# Side-chain requirements of a minibinder against COX assembly mitochondrial protein

A phenylalanine stood out on the helical surface of the target, a COX assembly mitochondrial protein from jawed vertebrates, where two helices of an 80-residue minibinder converged on its ring. All structures were computed, and each change in binding reflects how a prediction model rated a mutant's interface, not a measurement.

Target sequence: MEPPPGTAEEPELRHVEKDVLIPKIMREKARELCSDKVQAFTKCCQESGFLMIVKCQQENAALKECLTTYYNDPAFYEECKIEYLKEREEFRATGIPAKQRQQKLPTSM

Starting binder: NNKKKEKKKIIIYFLIFRIKLLIKEAKKSKNKNKKKALINIAQIYLDILEDIIEDDDDEIDDEIKKLIAEIKKEIKKLKQ

Predicted complex (target, then binder):
């Protein structure tokens, strides 16, 4: 087995990791962490009909502020990066991407 | 039914409006950290919009599809 570059230090992140995969985790986590504001905003829109531009301003502002807080927090980025790296290590160990790990495999072998 | 479809259509246009405002704010921002945050927030609103549409809703107007495609193109361009 060939030694990979950077095994003694944190490996450099690939372009797709920095620009696609980590941001995807960040979006999913921010949406979860602000889920009460997402639900309040969505419910207000559903109840207000075309009046939602006027009636749902507070709910939109609350959602935007919640998301802004997390995206401006360096600790939030680091948590998501750590989670991505953890998923990557699990994939390297099992060969199964995180989104498919829950499936039961046949035992025919 | 028509009443539920009309409400859904109104919500979709409202979310498109909110996303376009976020993109406009990102384009005007001189602070790159603020710009990056606004682009990512716009993407979250777009993800919410797409969940509301659902893949099996075949009755989305061609106009709405075009507007969503334009938003996706603008977000991709701002990320470069």
């Amino acid at each position: 087995m060939e030694p990979p570059p950077g095994t003694a230090e944190e490996p450099e992140l690939r372009h797709v990791e920095k620009d696609v995969l980590i941001p995807k985790i960040m979006r999913e986590k921010a949406r979860e962490l602000c889920s009460d504001k997402v639900q309040a905003f969505t419910k207000c829109c559903q109840e207000s009909g075309f009046l939602m531009i006027v009636k749902c301003q507070q709910e939109n502002a609350a959602l935007k502020e919640c998301l802004t807080t997390y995206y401006n927090d360096p600790a939030f980025y680091e948590e998501c990066k750590i989670e991505y790296l953890k998923e990557r290590e699990e994939f390297r160990a099992t060969g199964i991407p995180a989104k498919q790990r829950q499936q039961k495999l046949p035992t025919s072998m | 039914n028509n009443k539920k479809k009309e409400k859904k259509k109104i919500i979709i246009y409202f979310l498109i409006f909110r996303i376009k405002l976020l993109i406009k704010e990102a384009k005007k921002s001189k602070n790159k950290n603020k710009k990056k945050a606004l682009i990512n927030i716009a993407q979250i609103y777009l993800d919410i919009l797409e969940d509301i549409i659902e893949d099996d809703d075949d009755e989305i107007d061609d106009e709405i599809k075009k507007l969503i495609a334009e938003i996706k193109k603008e977000i991709k361009k701002l990320k470069q």

That phenylalanine, F41, belonged to a hydrophobic stretch of the target that included V38, C45, M52, I53, L63 and L67. Polar N60 and K64 lay alongside, with R27 and R31 on one flank. Each mutant was built on the best design so far, called the reference, and compared with it. All substitutions were in the binder.

## 1. Y45F+D51P

Binder Y45, on helix 2, rested on target F41 and L63 and hydrogen-bonded to N60, while D51 formed a salt bridge with target R31. The pair of substitutions was predicted to diminish binding sharply. The new phenylalanine kept the packing without the hydrogen bond, and P51 made no lasting contact, although binder D47 picked up R31. Either the missing hydroxyl or a proline straining the helix could have been responsible.

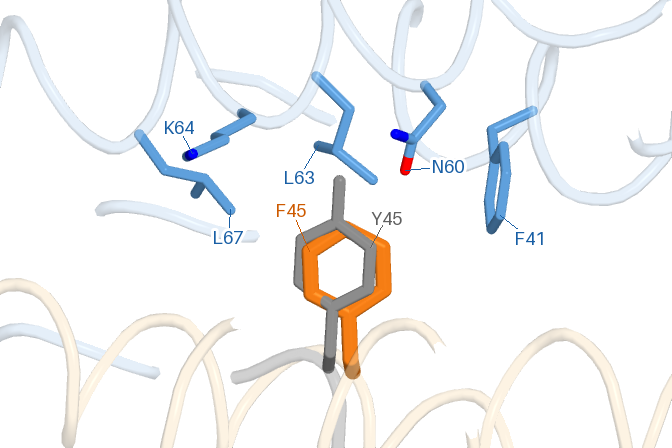
Y45F beside target F41, N60, L63, K64 and L67, with the old side chain gray, the new one orange and target residues blue. Here and below, any dashes link polar atoms that lie close in one sampled model; the description keeps to bonds found in a majority of the models.

## 2. Q43W

Binder Q43, on helix 2, lay against target R27. Tryptophan here was predicted to diminish binding. It still touched R27, and binder K79 no longer sat near that like charge, so the contacts offered little explanation. A bulky ring may have suited this charged flank poorly.

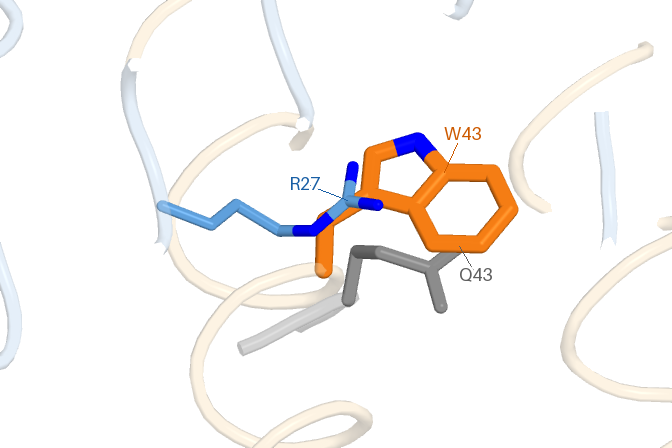
Q43W beside target R27.

## 3. R18T

On helix 1, binder R18 leaned on target N60. A predicted boost in binding followed its replacement by threonine, and R18T was carried forward. T18 only grazed N60, so the benefit probably came from removing a long, positive side chain near a surface that already bore K64.

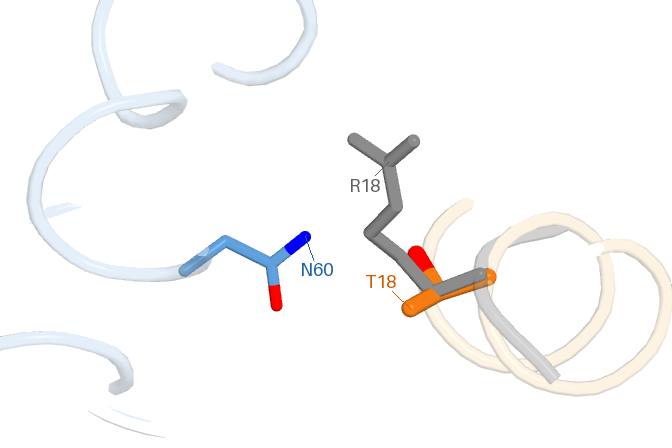
R18T beside target N60.

## 4. F14I

Binder F14, on helix 1, nestled among target F41, C45, M52 and I53. Isoleucine was predicted to diminish binding severely. It reached only C45 and M52. Binder I10 and F17 gained contacts with target G49 and I53, respectively, but I11 lost M52 and Y45 lost a hydrogen bond to the N60 backbone. A short, branched side chain apparently could not fill the space spanned by the ring.

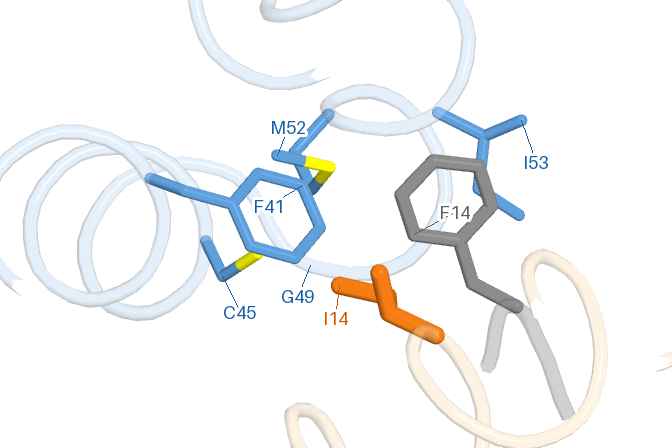
F14I among target F41, C45, G49, M52 and I53.

## 5. Q43E

The binder's Q43, lying against target R27, was next changed to glutamate. This was predicted to boost binding, and Q43E joined R18T in the reference. E43 kept the packing and added a salt bridge to R27, while binder N40 and I44 let go of that arginine and D47 replaced I48 against R31. Since glutamate and glutamine are nearly the same shape, complementary charge was the likely cause.

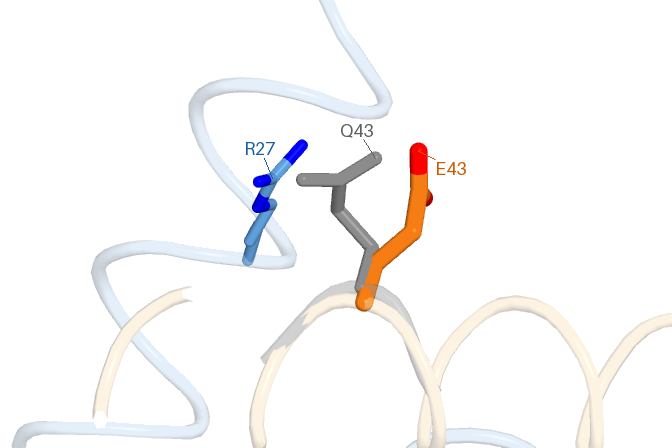
Q43E beside target R27.

## 6. F14H+Y45K

Both binder rings touching target F41 were replaced: F14, which also met C45, M52 and I53, and Y45, which met L63 and hydrogen-bonded to the side chain and backbone of N60. Predicted binding was greatly diminished. H14 kept the same partners, whereas K45 retained L63 and the side-chain bond but lost F41 and the backbone bond. Greater polarity in a hydrophobic patch was a plausible cause, though the two effects could not be separated.

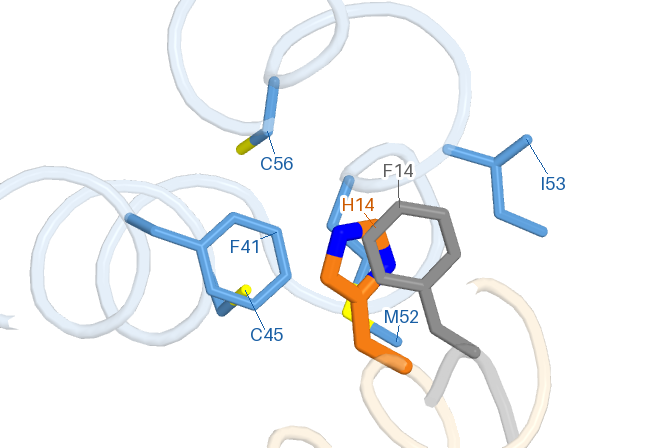
F14H among target F41, C45, M52, I53 and C56.

## 7. F14Y

Tyrosine was substituted for binder F14, the ring against target F41, C45, M52 and I53. Binding was predicted to stay about the same, and the reference stood. Y14 preserved those contacts and added a hydrogen bond to N60. The ring seemed to be what mattered, with the new bond perhaps only repaying the cost of taking a hydroxyl out of water.

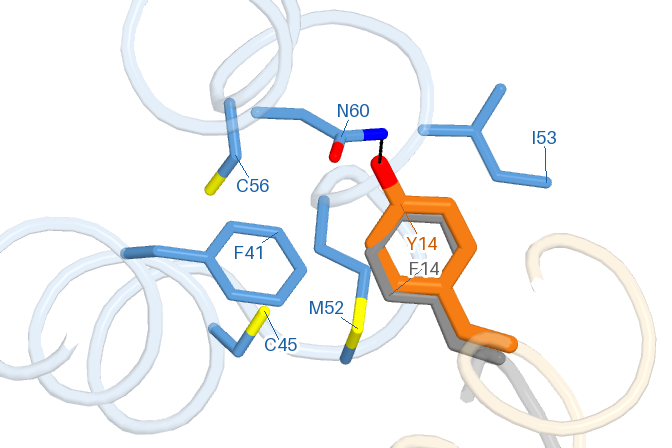
F14Y among target F41, C45, M52, I53, C56 and N60.

## 8. I41L

Binder I41, on helix 2, sat against target L67 and T68. Changing it to leucine was predicted to diminish binding drastically. The mutant could not be placed on the target with confidence, so no new contacts could be read. Because the two residues are isomers, the result suggested sensitivity to where the side chain branches.

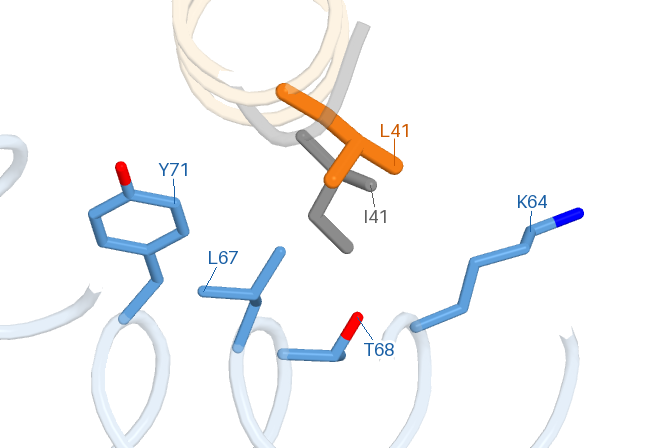
I41L near target K64, L67, T68 and Y71.

## 9. I48M

Further along helix 2, binder I48 touched target V38. With methionine, binding was predicted to be much diminished. M48 left V38 for F41 and L63, binder D47 lost its packing on R31, and K79 came near the like-charged R27. The longer chain may have intruded on a surface already served by binder Y45.

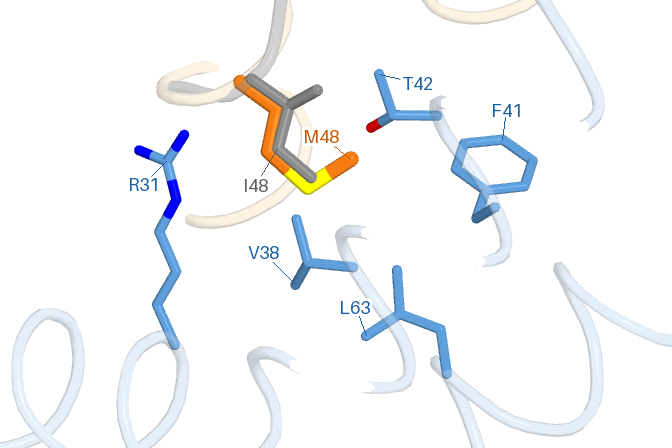
I48M near target R31, V38, F41, T42 and L63.

## 10. E25D+N40K

Binder E25, on helix 1, formed a salt bridge with target K64, and N40, on helix 2, lay against target Y71. The double mutant left predicted binding essentially unchanged and was not kept. The shorter D25 lost the bridge, while K40 stayed on Y71. Binder Y45 replaced L22 against K64, and I41 and I44 gained contacts with Y71 and R27, respectively. The bridge thus appeared dispensable, unless these gains masked its loss.

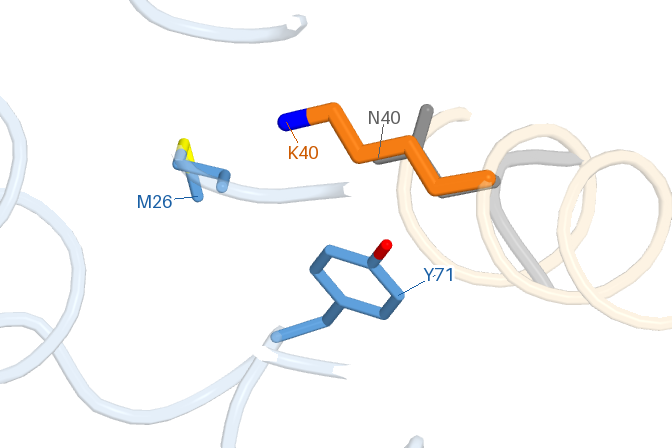
N40K near target M26 and Y71.

## 11. E25I+L38A

This mutant replaced binder E25, the salt-bridge partner of target K64, and L38, a helix 2 residue that only brushed the same lysine. A steep drop in binding was predicted. No reliable arrangement of the complex emerged. As the bridge had been lost before without evident harm, an exposed isoleucine or weaker packing within the binder around A38 seemed likelier causes, but neither was tested alone.

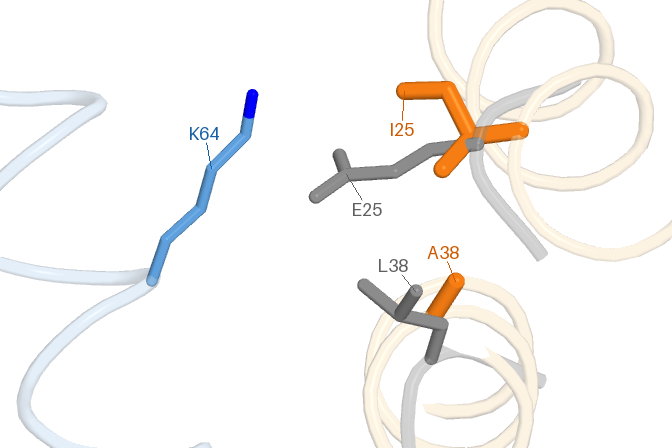
E25I+L38A near target K64.

## 12. F17A

Binder F17, on helix 1, had no persistent target contact. Trimming it to alanine made little difference to predicted binding, and the reference was retained. A17 was likewise out of contact, suggesting that this ring, unlike F14, contributed little to the interface.

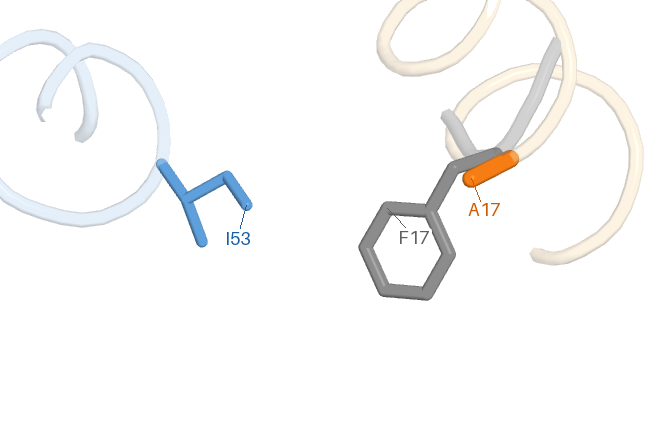
F17A near target I53.

## 13. T18N+A37V

Binder T18 only grazed target N60, and A37, on helix 2, scarcely reached target Y71 and N72. Together the substitutions were predicted to boost binding, and both entered the reference. N18 hydrogen-bonded to N60, and V37 settled against T68 and Y71. Binder N33 also gained a hydrogen bond to N72, while the contacts of L22 and E25 with K64, and of I44 with Y71, disappeared. Slightly larger side chains probably closed gaps at both positions, but neither could be credited individually.

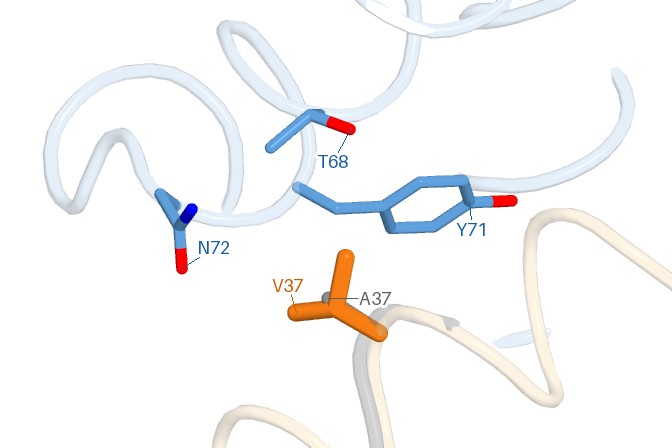
A37V beside target T68, Y71 and N72.

## 14. I10L

Binder I10, on helix 1, rested on target M52. Leucine was predicted to leave binding much as it was and was not adopted. L10 touched F50 instead, apparently trading one hydrophobic contact for a comparable one at the edge of the site.

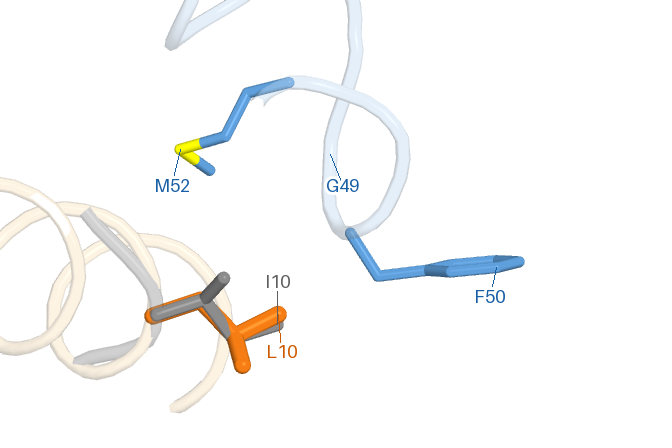
I10L near target G49, F50 and M52.

## 15. N33S+I41W

On helix 2, binder N33 hydrogen-bonded to target N72, and I41 lay against L67 and T68. The combination was predicted to diminish binding markedly. The binder's placement became too uncertain to assign contacts. Given the earlier result with leucine, a poor fit of tryptophan at position 41 was the likelier explanation, although S33 may have contributed.

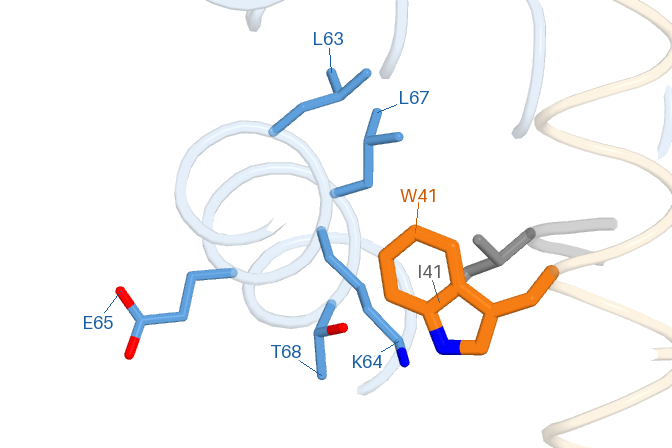
I41W near target L63, K64, E65, L67 and T68.

## 16. E6L+K32Y

Neither binder E6, on helix 1, nor K32, on helix 2, was in regular contact with the target. No appreciable change in binding was predicted, and the mutant was set aside. L6 and Y32 also stayed clear, so their added hydrophobic surface presumably found nothing to cover.

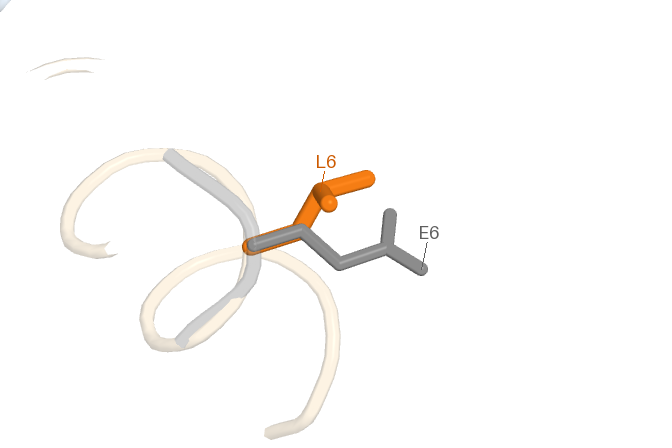
E6L, with no target residue close enough to be drawn.

## 17. K32Y

Binder K32, which had no stable target partner, was then replaced alone. Predicted binding again held level, and the reference stayed. Y32 remained off the interface, which implied that the preceding mutant had not concealed two opposing effects.

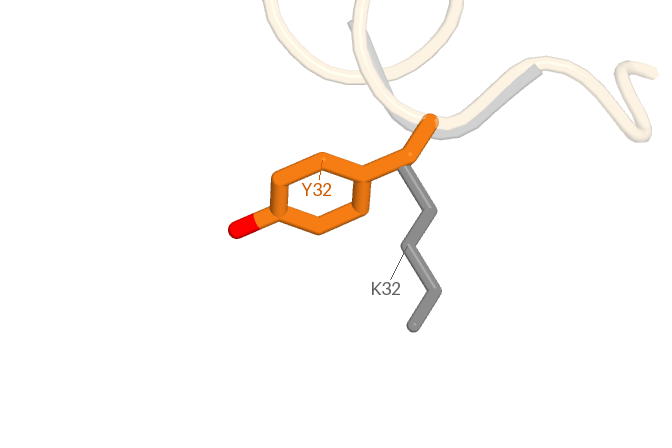
K32Y, with no target residue near enough to be shown.

## 18. F14Y+K77E

Binder F14 lay among target F41, C45, M52 and I53, whereas K77, on helix 3, made no sustained target contact. The mutant was predicted to bind about as well as the reference and was not kept. Y14 retained the ring's packing, this time without bonding to N60, and E77 found no partner. This agreed with the earlier tolerance of tyrosine and suggested that the distant charge mattered little.

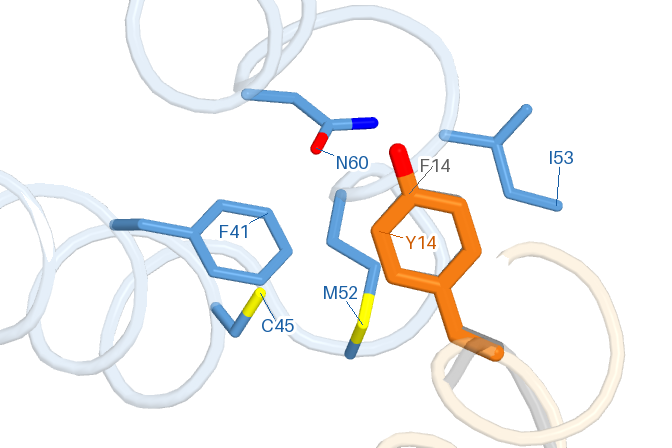
F14Y among target F41, C45, M52, I53 and N60.

## The resulting design and the target's preferences

The best design carried R18N+A37V+Q43E, with position 18 having passed through threonine. Its interface was modelled confidently, and its predicted binding was far stronger than that of the starting binder.

Final binder: NNKKKEKKKIIIYFLIFNIKLLIKEAKKSKNKNKKKVLINIAEIYLDILEDIIEDDDDEIDDEIKKLIAEIKKEIKKLKQ

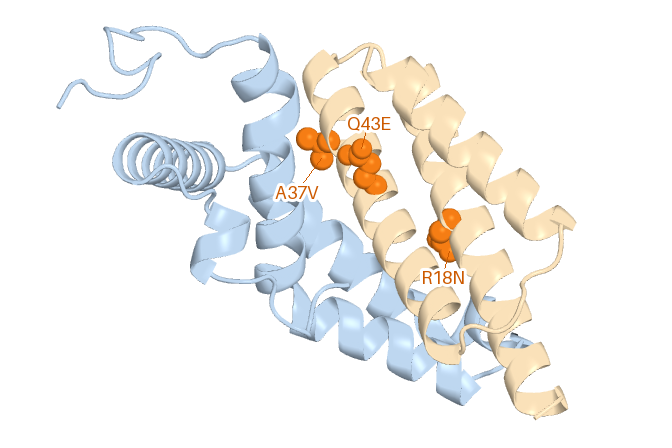
The whole final complex, with the target pale blue, the binder pale orange and the side chains that differ from the start as orange spheres.

At the hydrophobic center, the predictions favored phenylalanine or tyrosine at binder position 14, covering target F41, C45, M52 and I53. They favored isoleucine at 41, against L67 and T68, and at 48, against V38. Tyrosine at 45 combined packing on F41 and L63 with hydrogen bonds to N60, although it was only ever replaced alongside another residue.

Around that center, the predictions favored a negative charge at binder position 43, which joined D47 and D51 in facing target R27 and R31. They also favored a small, neutral, polar residue at 18 beside N60, with asparagine there and valine at 37, against T68 and Y71, preferred as a pair. Binder positions 6, 10, 17, 32 and 77 tolerated the substitutions tried.

On the same predictions, a designer should avoid arginine at 18, tryptophan at 43 and loss of the ring at 14. Even conservative hydrophobic exchanges at 41 and 48 were disfavored, suggesting that this target asks for side chains of the right shape as well as the right chemistry.